The chemical problem at this site on a gammaproteobacterial chalcone isomerase domain-containing protein is to cover an exposed run of aromatic and aliphatic side chains while accommodating the charged and polar groups around it. The binder is a helical miniprotein of 68 residues. Every structure and effect described here comes from a model's predictions, not from measurement.

Target: MHKLVVSLLALGFSGMVASMPGLTTVGEGSYRYLLWQLYDARLASPDGVFSGYQQSNPLLLELTYKRDISKKQFIDATVEQWQKLGNSSEQQQMAWAATLSELWRDVKKGDRLAALLTEQGQVQFYFNDTDIGTVDDKDFAPAFFDIWLHPDTTAPKLRRQLITAE

Starting binder: QPPKSPYFDLLTDEEKEIAMRMAEIAEEERRRGGRPGRFRRLYRLYTGSDDEEDVEDAFDQMLELLDQ

Co-folded model of the target and the binder:
């Protein structure tokens, strides 16, 4: 009932930020559209540096949502990002959207979605630290991470925050 | 038209209405002709700045112009 008890409860929640064992934060930032913050993002790798997908795996991208988002809304945004980057085929995008529809779920404000690029080229997804499935398609990994990390990303400020150390 | 974004549909209906209304006003000022006015200069800052405080300040000033 004292401050100490409240502090202990707060400390119980202080570990909410997912940190994969053995990974070090490369960078973190937020995506804003006009007046509205949509999500925070964090990139992590074994040595805290991003040097490319083959050099920096296992590579973690964790999104923390700042609003409620339906599964359909986020899949549609992801497909639009792939279309804008133009580094995947429409057939691949349709197949990947169907796969994501089976794995992803609606999110509430504060929920976290993490994508881990494994050493085998797979992408494992975690929802609030729970493993929700894996995409085993070697073309999917670069196409997905490129949404944030490609030089032509639609979010160049966020890309700089993710890949520039500190 | 507000700036294009894959995330526009993540906005609430009220947020979308605000974004669309500000874009309409800026476009109406453009169609009047002449030099860019104060609203359009603020609109460029509102849509283009990487600094959240600058974006919020520009928006507040746009509202102020619309009030008088």
């Amino acid at each position: 009932m004292h401050k100490l008890v409240v502090s202990l409860l707060a400390l119980g929640f202080s570990g909410m930020v997912a940190s994969m064992p053995g990974l070090t934060t490369v960078g973190e930032g937020s995506y804003r559209y006009l007046l509205w913050q949509l999500y925070d993002a964090r990139l992590a790798s074994p040595d805290g540096v991003f040097s490319g997908y083959q050099q920096s795996n296992p590579l973690l991208l964790e999104l923390t949502y700042k609003r409620d988002i339906s599964k359909k809304q986020f899949i549609d945004a992801t497909v639009e990002q792939w279309q804008k980057l133009g580094n995947s085929s429409e057939q691949q995008q349709m197949a990947w959207a169907a796969t994501l529809s089976e794995l992803w779920r609606d999110v509430k404000k504060g929920d976290r979605l993490a994508a881990l690029l494994t050493e085998q080229g797979q992408v494992q997804f975690y929802f609030n630290d729970t493993d929700i499935g894996t995409v085993d398609d070697k073309d999917f990994a670069p196409a997905f991470f490129d949404i944030w990390l490609h030089p032509d990303t639609t979010a160049p400020k966020l890309r700089r925050q993710l890949i520039t150390a500190e | 038209q507000p700036p294009k974004s894959p995330y526009f549909d993540l906005l609430t209906d009220e947020e979308k209405e605000i974004a669309m209304r500000m874009a309409e006003i800026a476009e109406e000022e453009r169609r009047r002709g002449g030099r860019p006015g104060r609203f359009r200069r603020l609109y460029r800052l509102y849509t283009g700045s990487d600094d959240e405080e600058d974006v919020e300040d520009a928006f507040d000033q746009m509202l102020e112009l619309l009030d008088q």

The target's hydrophobic run comprises Y31, Y33, W36 and L38 on strands, with L34 and L35 in the loop between them. Nearby lie its loop residues R67 and I69, a helical face from Q73 to Q81, and K157. Below, residues numbered 31 to 39 or from 67 upward are the target's, and all others are the binder's. Each variant is built on the running best, initially the starting design, and compared with it.

Y7F+E15M alters helices 1 and 2. Y7 lies against the target's Y31, L38, Y39 and A77 and hydrogen-bonds to Y39 and Q81, while E15 rests on W36, hydrogen-bonds to it and forms a salt bridge with R67. The variant is predicted to bind far worse. The model cannot place it reliably, so its contacts are unknown. Both replacements remove hydrogen-bonding groups, and either loss could be responsible.

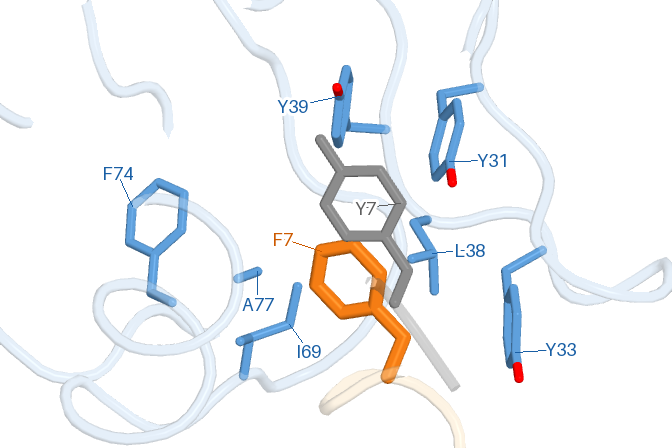
Y7F among target Y31, L38, Y39 and A77, with the old side chain gray, the new one orange and the target's residues blue. Only one of the repeated predictions is pictured each time, with dashes for its possible hydrogen bonds; the discussion ignores those that don't recur across predictions.

P6A+Y7L changes neighbours in helix 1, where P6 touches the target's E80 and Q81 and Y7 reaches Y39 and Q81. Predicted affinity falls. The binder shifts: A6 meets D76 and A77 and makes a backbone hydrogen bond to E80, while L7 touches Y31 and Y33. The tyrosine's hydrogen bonds and P3's hold on Y33 and L34 are gone, and the new contacts apparently do not compensate.

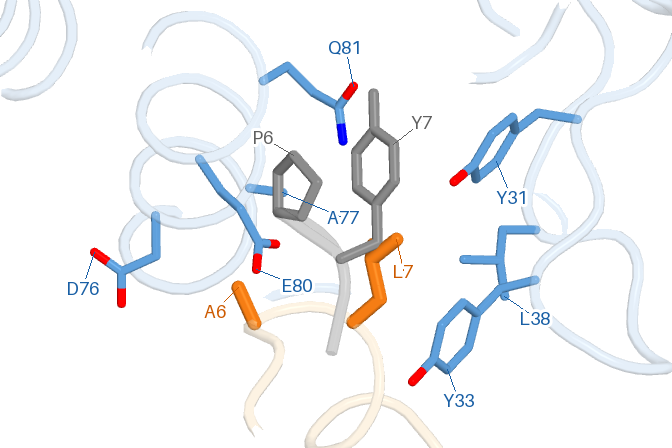
Y7L and P6A with target Y31, Y33, D76, A77, E80 and Q81.

In L10V+E56K, the helix 1 leucine contacts the target's I69 and Q73 and bonds through its backbone to R67, whereas E56 in helix 4 only grazes L35. The pair is predicted to be deleterious. V10 touches R67 and I69 without that bond, K56 has no lasting partner, and the binder moves, breaking the Y7 bond to Y39. Valine's shorter, branched side chain may fit poorly, though the charge reversal could also contribute.

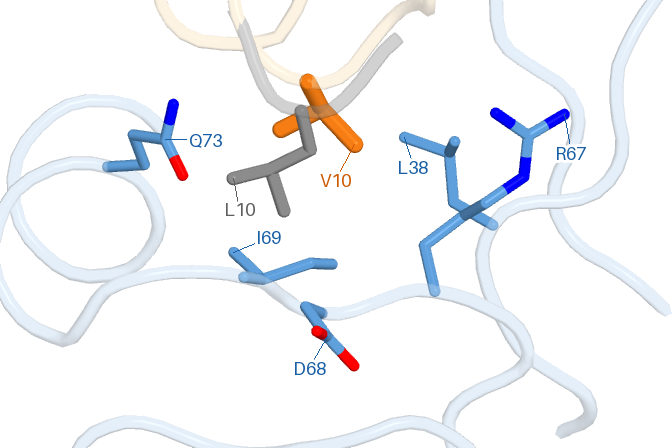
L10V with target R67, I69 and Q73, the old binder overlaid on the new pose.

Y7L+M62F replaces the tyrosine beside the target's Y31 and Y39, along with a helix 4 methionine that has no consistent target contact. This variant is more likely to bind, by the model, and becomes the running best. In a shifted pose, L7 touches Y31, Y33 and A77, and F62 covers L34 and L35. Since Y7L also appeared in a losing pair, burial of the exposed leucines by the new ring is a plausible source of the gain, though it is not isolated.

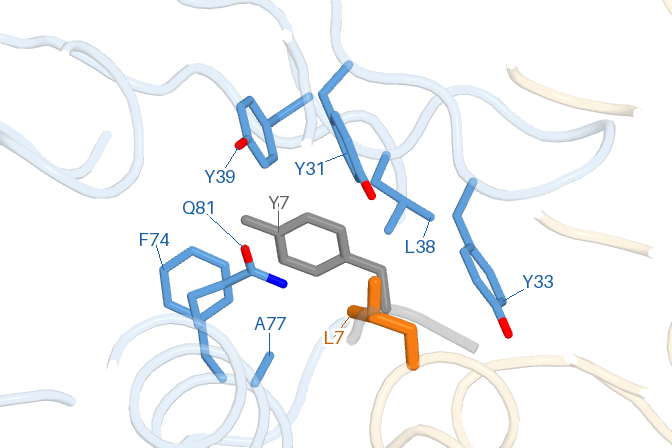
Y7L with target Y31, Y33, Y39, A77 and Q81.

F8Y+Y43I involves a helix 1 ring that now only skims the target's Y33 and L34, and a helix 3 tyrosine that hydrogen-bonds to R32 and lies against L35. The change is predicted to be neutral. Y8 remains peripheral, I43 hardly reaches L35, and the binder's M22 loses L35 too. The bond to R32 seems dispensable.

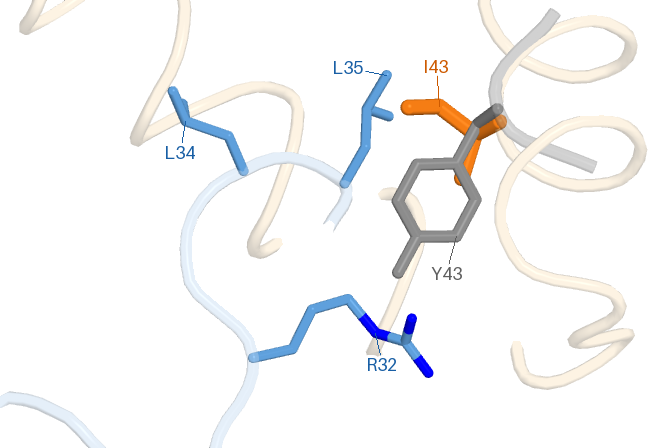
Y43I with target R32, L34 and L35.

Next comes Y46L+Q61D. Y46 in helix 3 rests on the target's L35, and Q61 in helix 4 touches Y33 and L34 and hydrogen-bonds to the L34 backbone. Predicted affinity holds about steady. Both shorter side chains keep only faint contact with the leucine loop, which suggests that neither original is essential.

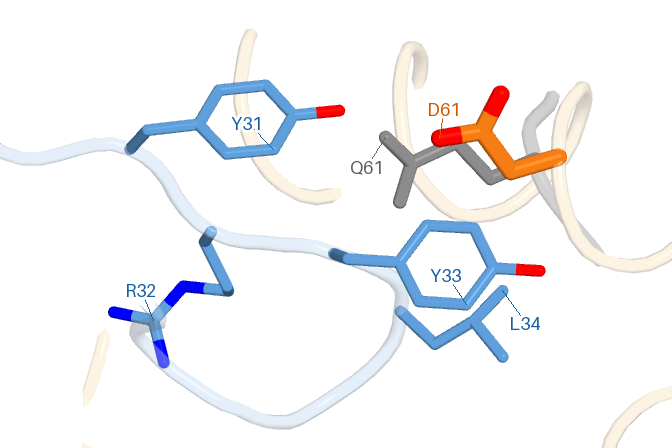
Q61D with target Y33 and L34.

L7Y+F59Y restores tyrosine where L7 meets the target's Y31, Y33 and A77, and adds a hydroxyl to F59, a helix 4 residue now clear of the target. The result is predicted to bind worse. Y7 adds contact with L38 but does not recover its original hydrogen bonds, and the L10 bond to R67 and I18 contact with W36 disappear. The larger ring may suit the shifted pose less well, or Y59, still clear of the target, may disturb the binder's own packing.

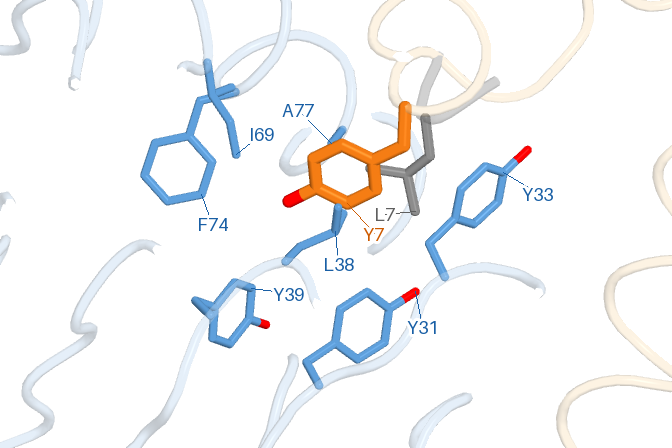
L7Y with target Y31, Y33, L38 and A77.

Q61W+F62W enlarges adjacent helix 4 residues, Q61 beside the target's Y33 and L34, and F62 over L34 and L35. The model predicts this to be damaging. W62 keeps both leucines, but W61 leaves the loop for T154, and the binder's E53 loses contact with K157. Since the Q61 contacts seemed expendable earlier, excess bulk is a likelier explanation than their loss.

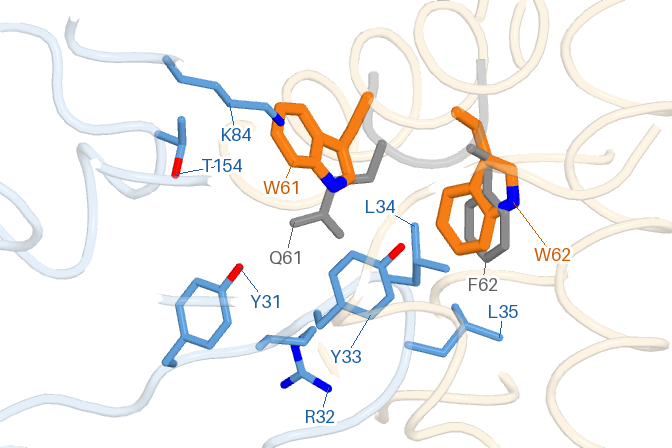
Q61W and F62W with target Y33, L34, L35 and T154.

L10D+E15R introduces an acid where L10 contacts the target's L38, I69, Q73 and R67, and a base where E15 engages W36 and R67. The combination is predicted to be tolerated. D10 hydrogen-bonds to the S70 backbone and touches Q73, R15 still lies against W36, and the L7 backbone picks up R67. These new bonds may offset the lost salt bridge, so arginine alone need not be harmless.

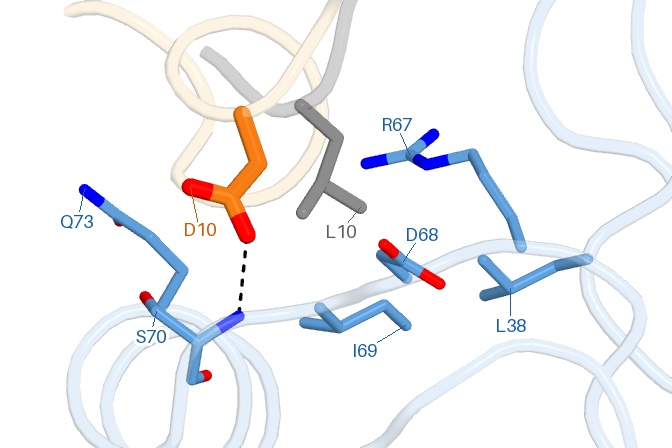
L10D with target R67, I69, S70 and Q73.

E15Q+M22Q puts amides at two helix 2 positions: E15, partner to the target's W36 and R67, and M22, which touches L35. Predicted affinity drops. Q15 stays against W36 without the hydrogen bond or salt bridge, and Q22 loses L35. M22 lost that contact in a neutral variant too, which points tentatively to the uncompensated loss of the glutamate's polar interactions.

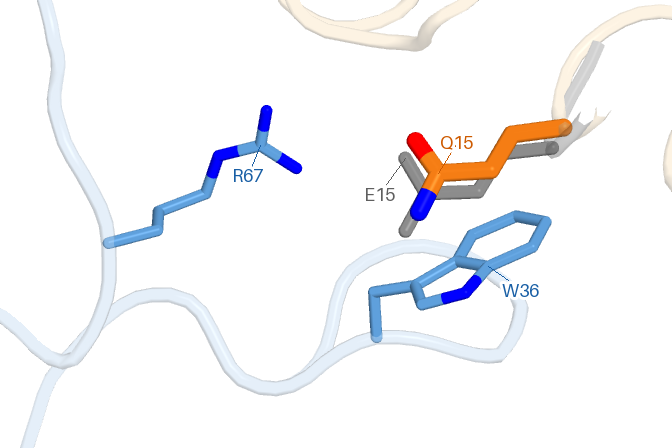
E15Q with target W36 and R67.

D57V+A58L adds hydrophobic bulk to helix 4, where D57 has no regular target partner and A58 just brushes the target's L34. The variant is less likely to bind, by the model. V57 remains uninvolved and L58 presses against L34, while the Y43 bond to R32 and E53 contact with K157 are lost. Crowding at 58 is possible, as is a cost from removing an acid and placing valine in a helix.

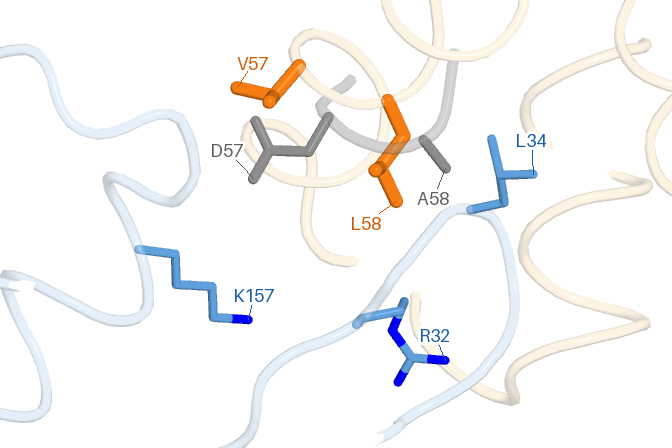
A58L and D57V with target R32, L34 and K157.

With L11F+Y46K, the residues replaced are a loop leucine against the target's W36 and the helix 3 tyrosine against L35. Predicted binding is essentially unchanged. F11 spreads across Y33, W36, L38 and R67, and K46 still touches L35. However, the E15 bond and I18 contact to W36 vanish, as does the L10 bond to R67, so the ring seems to trade one set of interactions for another.

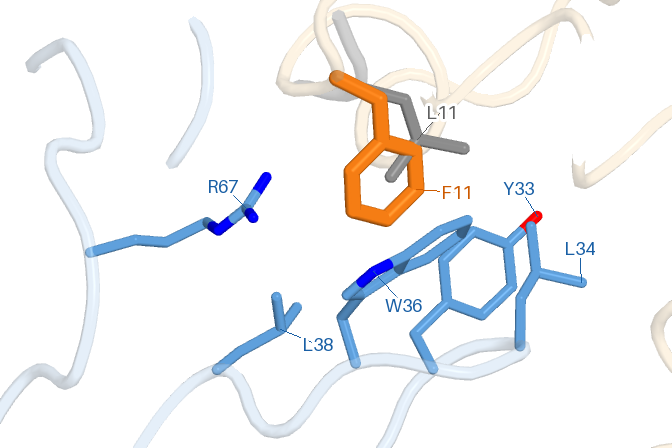
L11F with target Y33, W36, L38 and R67.

F8W+L10M concerns helix 1, with F8 at the fringe of the target's Y33 and L34, and L10 against L38, I69 and Q73. The predicted effect is neutral. W8 reaches L34, while M10 retains I69, Q73 and the backbone bond to R67. Flexible methionine appears to be an adequate stand-in for leucine.

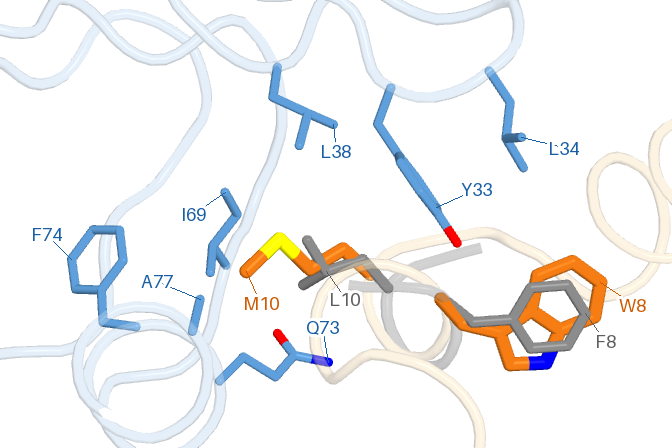
L10M and F8W with target Y33, L34, I69 and Q73.

A19G+E64D shortens A19, which meets the target's W36 from helix 2, and E64, which grazes K84 from helix 4. The variant is predicted to bind about as well as the running best. G19 hardly contacts the indole and D64 has no stable partner, suggesting that both original contacts are minor.

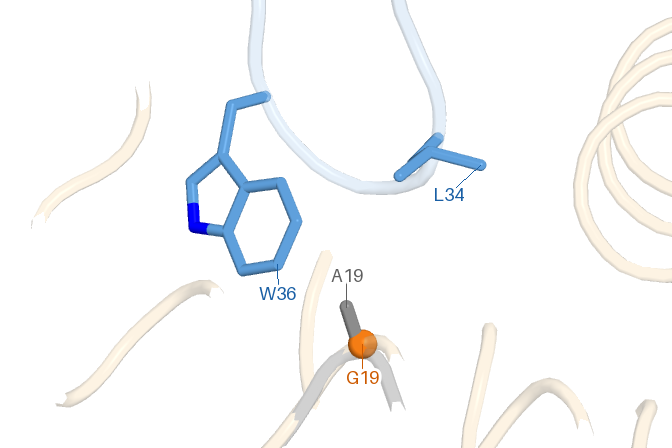
A19G with target L34 and W36.

P6A+Q61A replaces the proline against the target's D76, A77 and E80 and the glutamine against Y33 and L34. Predicted affinity rises, and this becomes the running best. A6 keeps the proline's neighbours and adds a backbone hydrogen bond to E80, plausibly because alanine has the amide hydrogen that proline lacks. A61 only skims L34, while the binder's F8 and L11 settle against Y33, F8 also bonding through its backbone. P6A lost ground alongside Y7L earlier, so any benefit from it seems to depend on context.

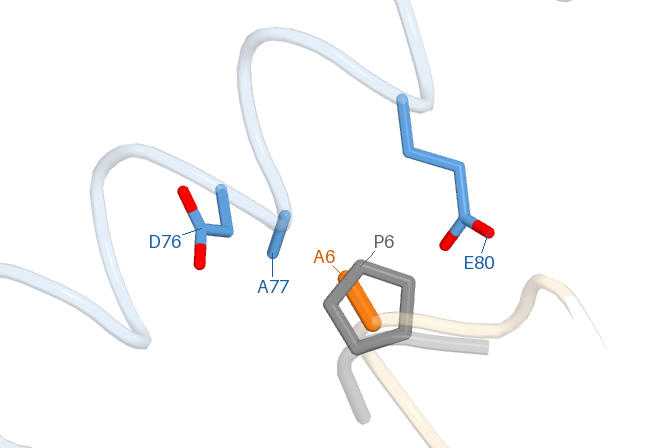
P6A with target D76, A77 and E80.

F59A+A61Q trims F59, which stays away from the target, and returns glutamine where A61 lightly touches the target's L34. The pair is predicted to be tolerated. A59 makes no lasting contact, Q61 regains Y33 and its bond to the L34 backbone, and F8 loses its bond to Y33. This hints that P6A supplied the preceding gain, although F59A clouds the comparison.

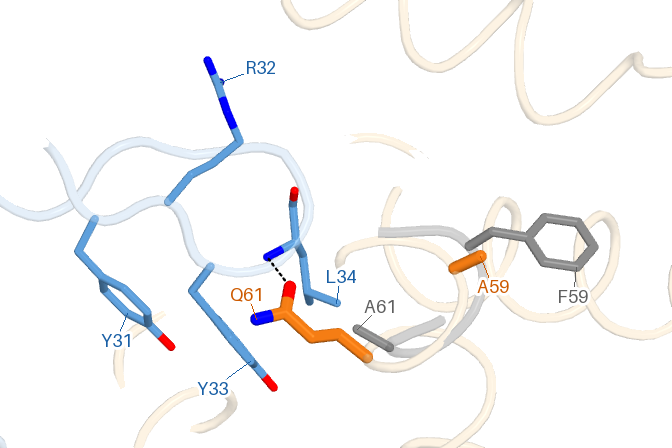
A61Q and F59A with target Y33 and L34.

L7M+E15R changes L7, now against the target's Y33, and E15, still engaged with W36 and R67. The model expects worse binding. M7 touches Y31 and Y33, while R15 lies on W36 with its positive charge close to R67. Repulsion is a likely cause, since the aspartate at 10 that accompanied the tolerated arginine is absent, but M7 may share the cost.

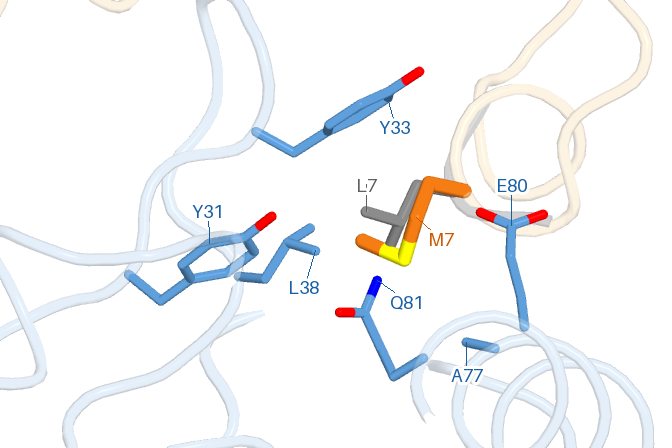
L7M with target Y31 and Y33.

A58W+F62M moves the aromatic ring one turn along helix 4, from F62, which covers the target's L34 and L35, to A58, at the edge of L34. Predicted affinity falls sharply. W58 contacts both leucines and M62 only L34, while the F8 bond to Y33 and E15 bond to W36 are lost. A ring at 58 may wedge the binder out of position, and giving up F62 may add to the damage.

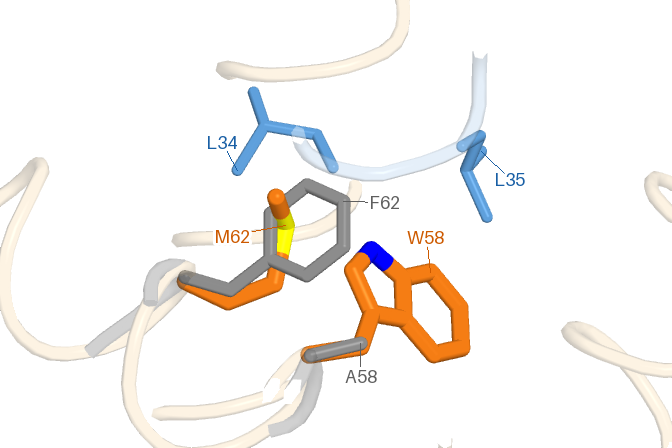
F62M and A58W with target L34 and L35.

The best design overall carries P6A+Y7L+Q61A+M62F. It is predicted to bind better than the starting design, with a confidently modelled interface.

Final binder: QPPKSALFDLLTDEEKEIAMRMAEIAEEERRRGGRPGRFRRLYRLYTGSDDEEDVEDAFDAFLELLDQ

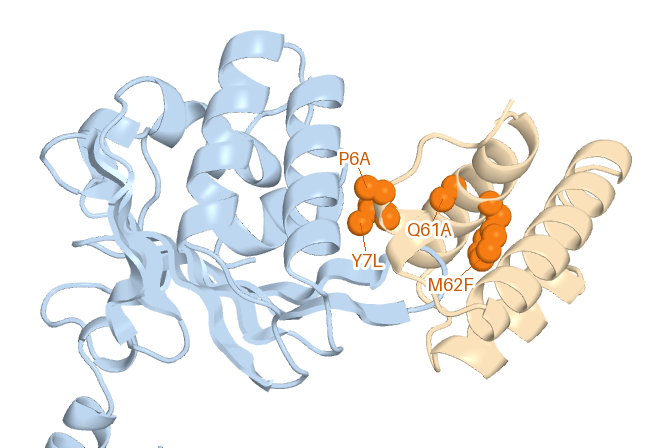
The final complex, with the target pale blue, the binder pale orange and the side chains that differ from the start as orange spheres.

The predictions favor hydrophobic cover for the target's Y33 to W36 stretch, with polar partners at its borders, although paired replacements leave individual contributions uncertain. Phenylalanine at binder position 62 is the preferred cover for L34 and L35, supported by M22 and helix 3. Binder residues L7, F8 and L11 surround Y33, and L11, I18 and A19 flank W36. Glutamate at 15 is favored for engaging both W36 and R67, and alanine at 6 offers a backbone bond to E80. The binder's D51 and D54 form salt bridges with K157, though neither was varied.

Binder positions 8, 11, 19, 43, 46 and 59 each accept another side chain at little predicted cost, position 61 takes alanine, glutamine or aspartate, and position 10 takes methionine, or aspartate when paired with R15. The model disfavors variants with bulk at 58, tryptophans at 61 and 62, or valine at 10, and those that remove the acid at 15 without compensation near R67. Extra contact alone is no guide to predicted affinity, because larger side chains here often gain it while interactions elsewhere are lost.